Researcher: The target is a Pseudomonas type IV toxin-antitoxin system AbiEi family antitoxin domain-containing protein: MSKLPLKAKVVLCGKSPFDLESPEFNTETTDEALRAFGLEWVDADGDLGRIVFSIPERALLELCDGVSDASLVYEVDALMQGADTLRPQRVSMLLQHCTSIKAKRLFLALAERHKHAWLAHVSLDGVYLGKGKRCLVPGGHLNPTYQITLPADLDEHLG

The starting design is an 87-residue minibinder: MLDYEPIIEFLKELMKLVKEGGISEKEMKKLVKKIAKKEGLKLLEFKQISPNRYEMRVRNKKTGLIYAIEATKKKNEIAVFASLELQ

The predicted pose of the binder on its target:
């Protein structure tokens, strides 16, 4: 059974994807644990190894974590607009594992903005969203549900 | 939406090159660029960090998405990771 290399991408948001925080993940990473963190894989030909990738739900959450300014919000928003088939059980589990308050709030605010049907089925049980407002962009409009500012002109940048 | 199939096919070919070994960084970059083009990807960056470790970035021309890729050979295993990045 192959193990992932050091600094595996088991950790979700708020940390380097190449650093593991918990010894349990370093010593007991199983296929079940990888799936819980939104990682999937295919085996390469001829026993070459395993290709590991993020499912769409994890990928969007990680992209939200990387946002630092309005231009990047526009890019993630466009991706979220097209994300109408995300699986709410996968989203719920990833939100529980994600340590980045910014990523979680932005993800949820963008999903709400696009009125995705799957969002109604996402559970926030066990999901810590932090306290207070987060100002992601200067002069933005506050999303009152998730207490994070979004660029006021998002509709002008769609497409 | 994320269109992983071109990336997966690219990574399968990359793993064959990494397993073969004995390829200079310059020649590896040429081969990787050719494979990327075949799969509709553009190679943006390529570095050999050590004899057994490569880092690269590719863009899916259809979606515009950028993937950061690490490939590491340890003993008789090859591990590859791909993750999305914002520009």
């Amino acid at each position: 059974m192959s193990k992932l290399p050091l600094k595996a991408k088991v950790v979700l948001c708020g940390k380097s994807p190449f650093d593991l925080e918990s010894p349990e993940f370093n010593t007991e990473t199983t296929d079940e644990a990888l799936r819980a963190f939104g990682l999937e894989w295919v085996d390469a030909d001829g026993d070459l190894g395993r290709i590991v990738f993020s499912i769409p739900e994890r990928a969007l959450l990680e992209l939200c974590d990387g946002v630092s300014d309005a231009s990047l919000v526009y890019e993630v928003d466009a991706l979220m607009q097209g994300a109408d088939t995300l699986r709410p059980q996968r989203v719920s589990m990833l939100l529980q594992h994600c340590t980045s308050i910014k990523a979680k709030r932005l993800f949820l605010a963008l999903a709400e903005r696009h009125k995705h049907a799957w969002l109604a089925h996402v559970s926030l049980d066990g999901v810590y969203l932090g306290k207070g407002k987060r100002c992601l962009v200067p002069g933005g409009h506050l999303n009152p549900t998730y207490q994070i500012t979004l660029p006021a002109d998002l509709d002008e940048h769609l497409g | 939406m994320l269109d992983y199939e071109p990336i997966i096919e690219f990574l399968k070919e990359l793993m064959k090159l990494v397993k073969e070994g004995g390829i200079s960084e310059k020649e590896m970059k040429k081969l990787v660029k050719k494979i990327a083009k075949k799969e509709g990807l553009k190679l943006l960056e390529f570095k050999q960090i050590s004899p057994n470790r490569y880092e690269m970035r590719v863009r899916n021309k259809k979606t515009g998405l950028i993937y950061a890729i690490e490939a590491t050979k340890k003993k008789n295993e090859i591990a590859v990771f791909a993750s999305l990045e914002l520009q």

How does it sit?

Modeller: Every structure here is modelled, and every verdict on binding is a prediction from that modelled interface, not a measurement. The binder's first helix lays Y4, I8, L11 and M15 across a patch including target F53, I51 and L48. Binder M1, L2, L84 and L86 meet the target's helices, while F81, in the binder's fourth strand, rests against target K9.

Researcher: What does L65Y do in the third strand?

Modeller: It is predicted to be harmful. Leucine only grazes target L79, whereas tyrosine packs against it, so the contacts don't explain the loss.

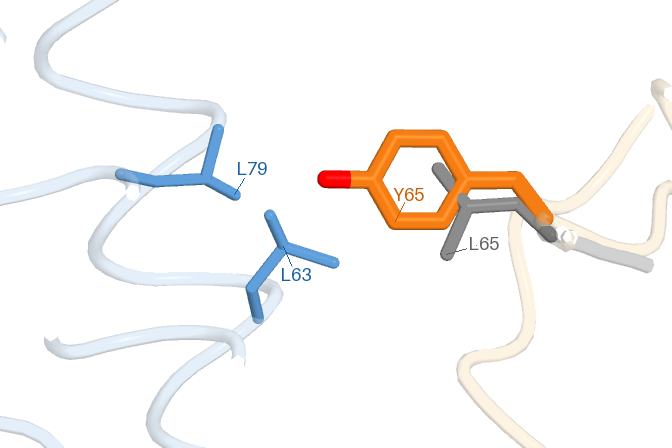
L65Y beside target L63 and L79, with the old side chain gray, the new one orange and target residues blue. The close-ups each come from a single predicted structure, whose polar contacts are dashed; the text counts only contacts that most of the models share.

Researcher: And Y4F, in the first helix?

Modeller: Predicted affinity is about unchanged, and the parent stays. Tyrosine touches target F53 and hydrogen-bonds to the S54 backbone. Phenylalanine lacks the hydroxyl and settles against target L12 and A59 instead, which may compensate.

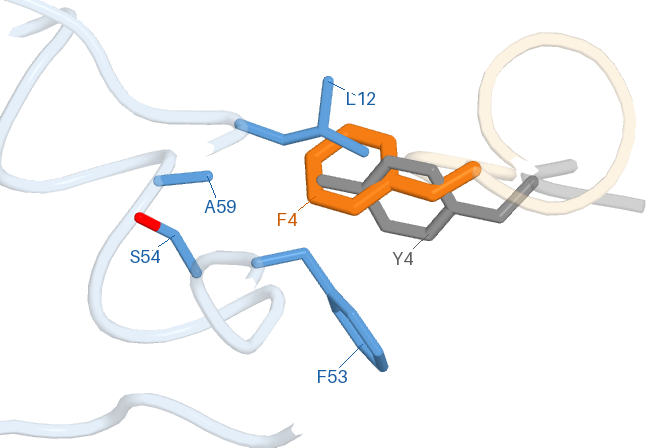
Y4F with target L12, F53, S54 and A59.

Researcher: What about M1E/L65Y?

Modeller: The pair scores below the parent. Methionine lies against target L60 and A83, while charged glutamate only skims L79 and G82. Binder Y65 again meets target L79. Since L65Y is harmful alone, glutamate's share is uncertain.

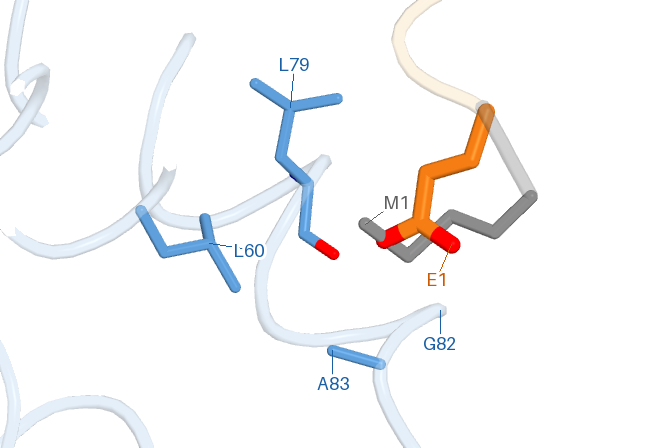
M1E with target L60, L79, G82 and A83.

Researcher: How does E77P/I78W fare in the fourth strand?

Modeller: It underperforms in silico. Position 77 has no lasting target contact either way, and position 78 trades a faint touch on target L48 for faint ones on A8 and K9. Proline may disturb the strand, but its effect isn't isolated.

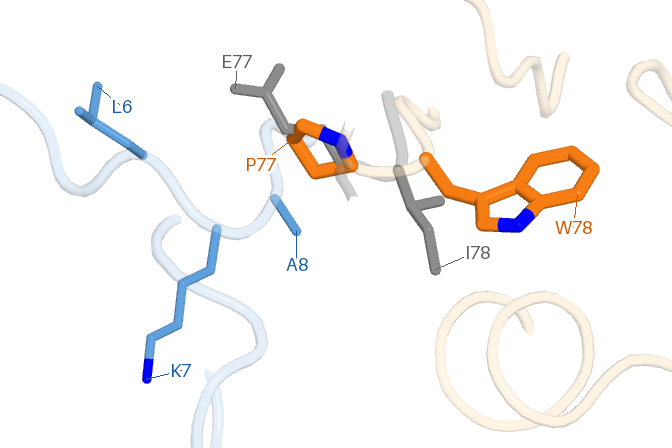
E77P/I78W near target L6, K7 and A8.

Researcher: And I78F/A79I?

Modeller: This is predicted to be harmless but no better, so it isn't kept. Unlike the loosely placed isoleucine, F78 contacts target L6 and forms a backbone hydrogen bond with K7, without evident benefit. Position 79 stays disengaged.

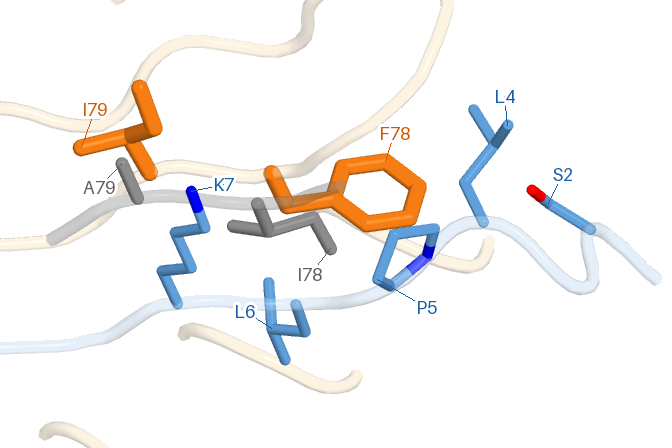
I78F/A79I with target S2, L4, P5, L6 and K7.

Researcher: What happens with L84M, further along that strand?

Modeller: Predicted affinity rises, and this design becomes the parent. Leucine contacts target A59 and L63; methionine keeps A59 and reaches C13. Its flexible, unbranched chain may fit better between the target's strand and helix. Binder L65 also gains target L63, and binder I78 gains target L6.

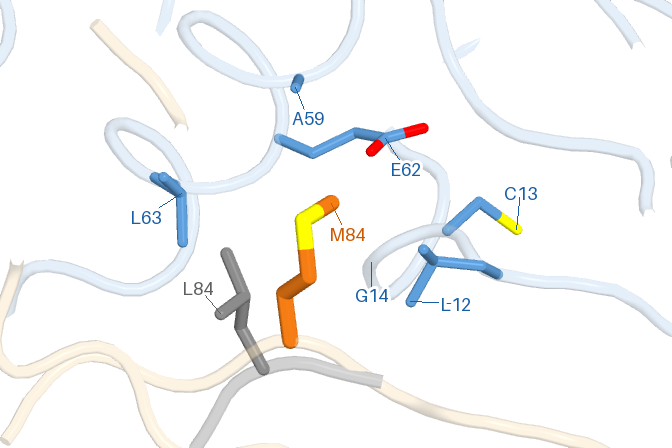
L84M among target C13, A59 and L63.

Researcher: What does A82I/Q87F do?

Modeller: It scores far below the new parent. In the fourth strand, A82 pairs its backbone with target V11 and C13; isoleucine bonds to V11 and L12 instead, suggesting that bulk distorts the pairing. At the binder's tail, F87 replaces a backbone hydrogen bond to target E75 with packing. Either mutation could be responsible.

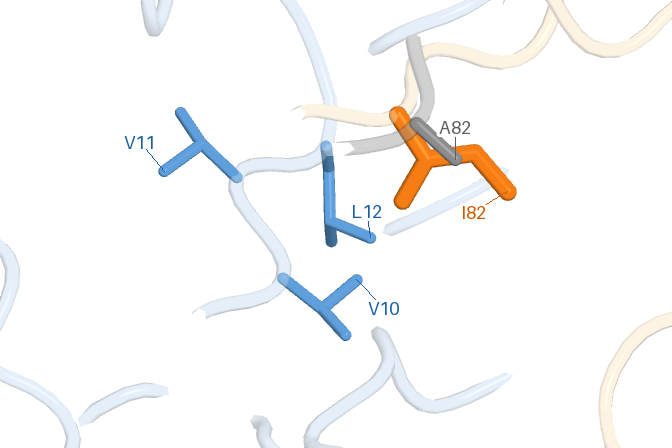
A82I beside target V10, V11 and L12.

Researcher: And L2K/A79S?

Modeller: Predicted affinity falls sharply. L2, in the binder's opening loop, sits against target P56 and A59, while lysine finds no stable partner. Position 79 just brushes target K9 in both designs, so lost nonpolar packing at position 2 seems the likelier cause.

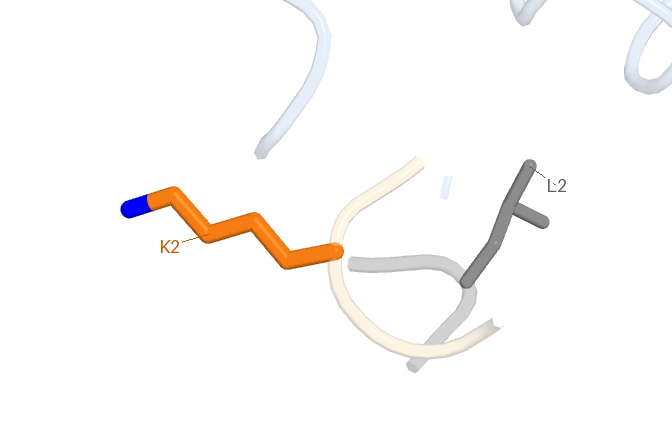
L2K, with no target residue near enough to draw.

Researcher: How about Y4L/M84T?

Modeller: Together they are predicted to be very harmful. Leucine keeps target F53 but loses tyrosine's contact with L12 and its bond to S54. Threonine touches target L63 in place of C13 and A59. Both shorter side chains may leave space unfilled.

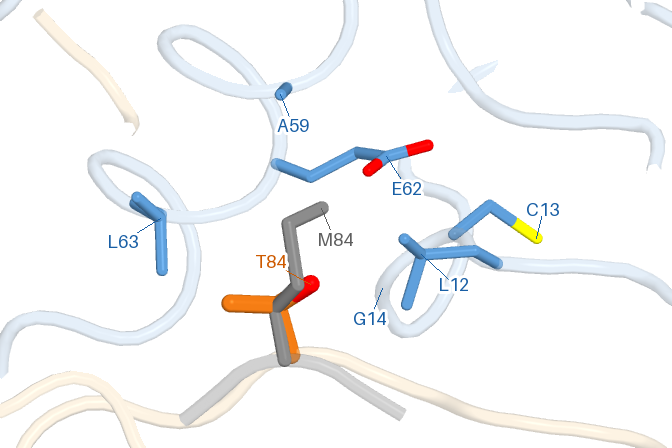
M84T among target C13, A59 and L63.

Researcher: And Y4L/V80Y?

Modeller: That design scores below the parent. Position 4 loses the same contacts. In the fourth strand, V80 pairs with the backbone of target K9 and V11; tyrosine adds packing on A8 but drops the V11 bond. Binder N76 also loses its backbone bond to target K7, so weaker strand pairing may contribute.

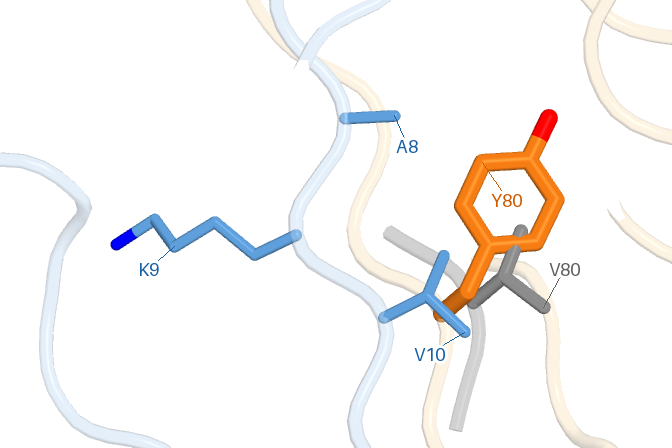
V80Y beside target A8, K9 and V10.

Researcher: What does K16F do in the first helix?

Modeller: Predicted affinity falls. Lysine forms a salt bridge with target D45, whereas phenylalanine merely grazes L48. Binder E13 no longer sits near the like-charged target D45, but that relief apparently doesn't repay the lost bridge.

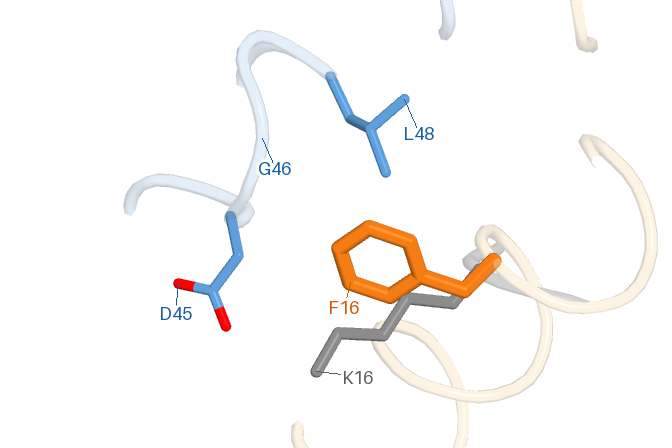
K16F with target D45, G46 and L48.

Researcher: What about E77A/L86R?

Modeller: It underperforms badly in silico. Alanine removes the salt bridge from binder E77 to target K9. L86, in the binder's tail, nestles among target L63, L72 and E75, and arginine retains only L72. A charge probably suits that largely nonpolar patch poorly, though both losses may matter.

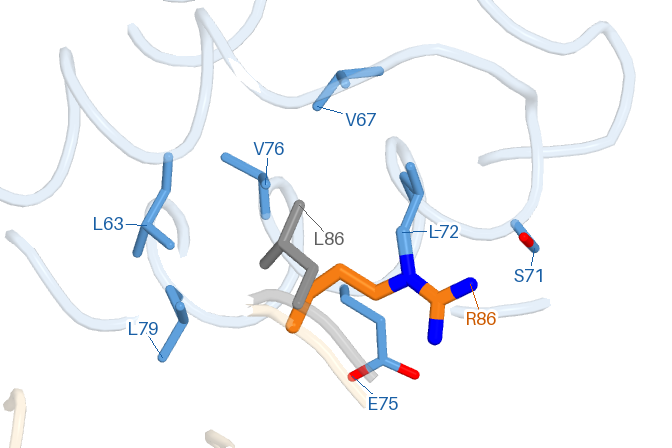
L86R among target L63, V67, L72, E75 and V76.

Researcher: And M1Q?

Modeller: It is predicted to be harmful. Methionine contacts target P56, L60 and A83. Glutamine keeps A83 and hydrogen-bonds to target T85 and the G82 backbone, but leaves P56 and L60. Nonpolar packing seems worth more here than those bonds.

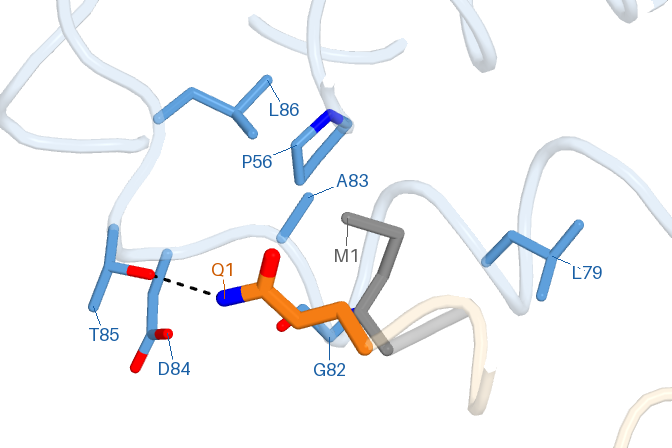
M1Q with target P56, G82, A83 and T85.

Researcher: How does A79N/S83N fare in the fourth strand?

Modeller: It outperforms the parent in silico and is carried forward. Serine 83 hardly reaches target C13, while asparagine hydrogen-bonds to the K15 backbone. Binder M84 adds a backbone bond to target C13 and contact with L63. Position 79 still only brushes target K9, which points toward N83, although no design isolates it.

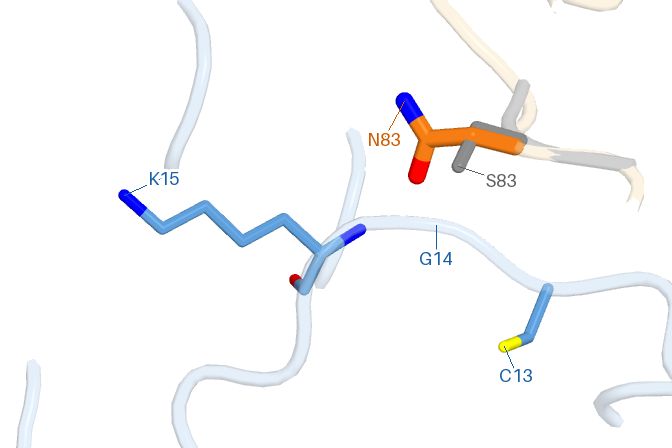
S83N beside target C13, G14 and K15.

Researcher: What does Y4H/M84V do?

Modeller: It scores far below this parent. Histidine holds target F53 but not L12 or the S54 bond. Valine holds target L63 but not A59 or the C13 bond, and binder N83 lets go of target K15. The two mutations' effects can't be separated.

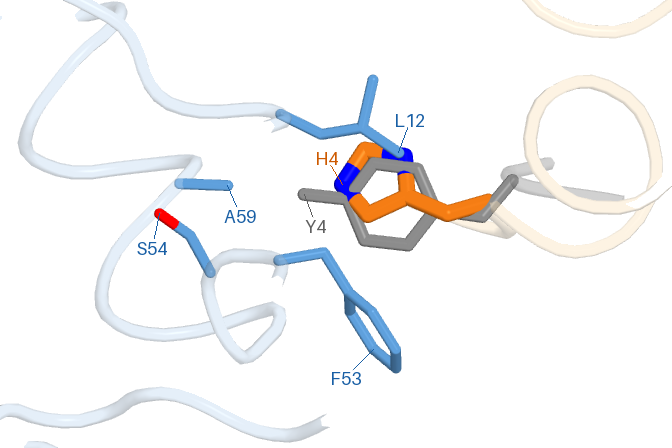
Y4H with target L12, F53, S54 and A59.

Researcher: And the loop mutations L2V/N76M?

Modeller: Predicted affinity falls steeply. In the parent, L2 touches target P56, and N76 hydrogen-bonds to the backbone of target L4 and K7. The new design can't be placed reliably on the target, so there are no new contacts to explain the result.

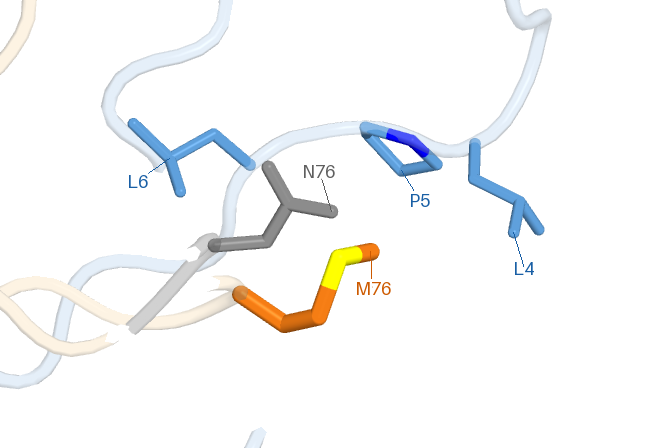
N76M near target L4, P5 and L6.

Researcher: What about L2E/Y67L?

Modeller: The pair is predicted to be very harmful. Glutamate gives up leucine's contact with target P56, and neighbouring binder M1 loses target G82 and A83. Position 67, in the third strand, still touches target L12, though binder Y4 no longer does. Charge may dislodge the opening loop, but the smaller residue at 67 could contribute.

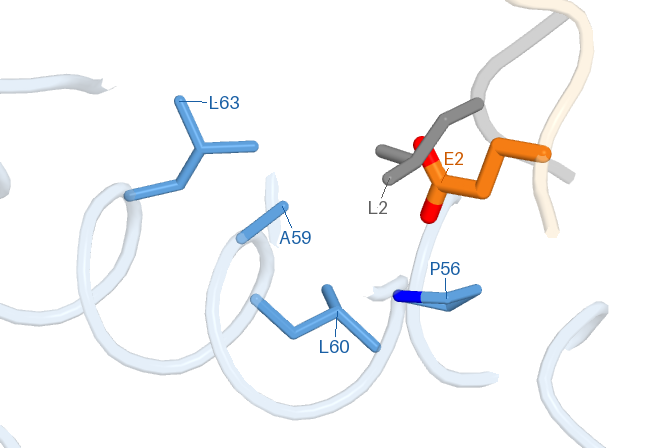
L2E with target P56, A59, L60 and L63.

Researcher: Which design is best overall?

Modeller: The one carrying A79N/S83N/L84M, which scores far above the start and has a confidently predicted interface: MLDYEPIIEFLKELMKLVKEGGISEKEMKKLVKKIAKKEGLKLLEFKQISPNRYEMRVRNKKTGLIYAIEATKKKNEINVFANMELQ

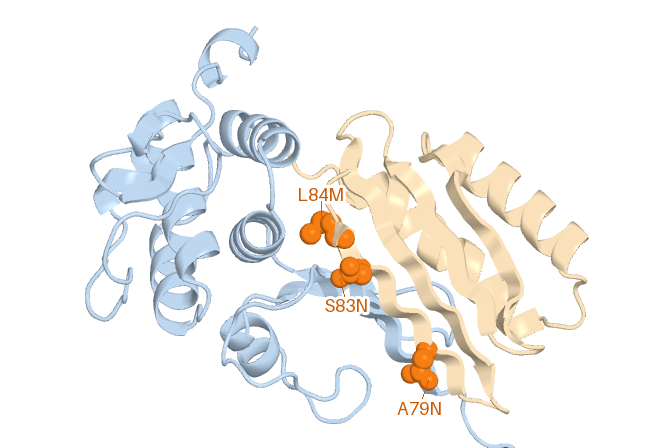
The final complex, with the target pale blue, the binder pale orange and the side chains of A79N/S83N/L84M as orange spheres.

Researcher: What does this target want from a binder?

Modeller: The predictions favor a binder strand paired along target K7 to C13, through the backbones of N76, I78, V80, A82 and M84. They favor methionine at 84, reaching the target's helix, and probably asparagine at 83 and compact residues at 80 and 82.

Around that strand, they favor nonpolar M1, L2 and L86 against the target's helices, and I8, L11 and M15 over its strands. Position 4 accepts tyrosine or phenylalanine, and lysine at 16 complements target D45.

Single mutations argue against glutamine at 1, phenylalanine at 16 and tyrosine at 65. Paired mutations suggest, less certainly, avoiding charge at 2 or 86, smaller residues at 4, proline at 77, and threonine or valine at 84.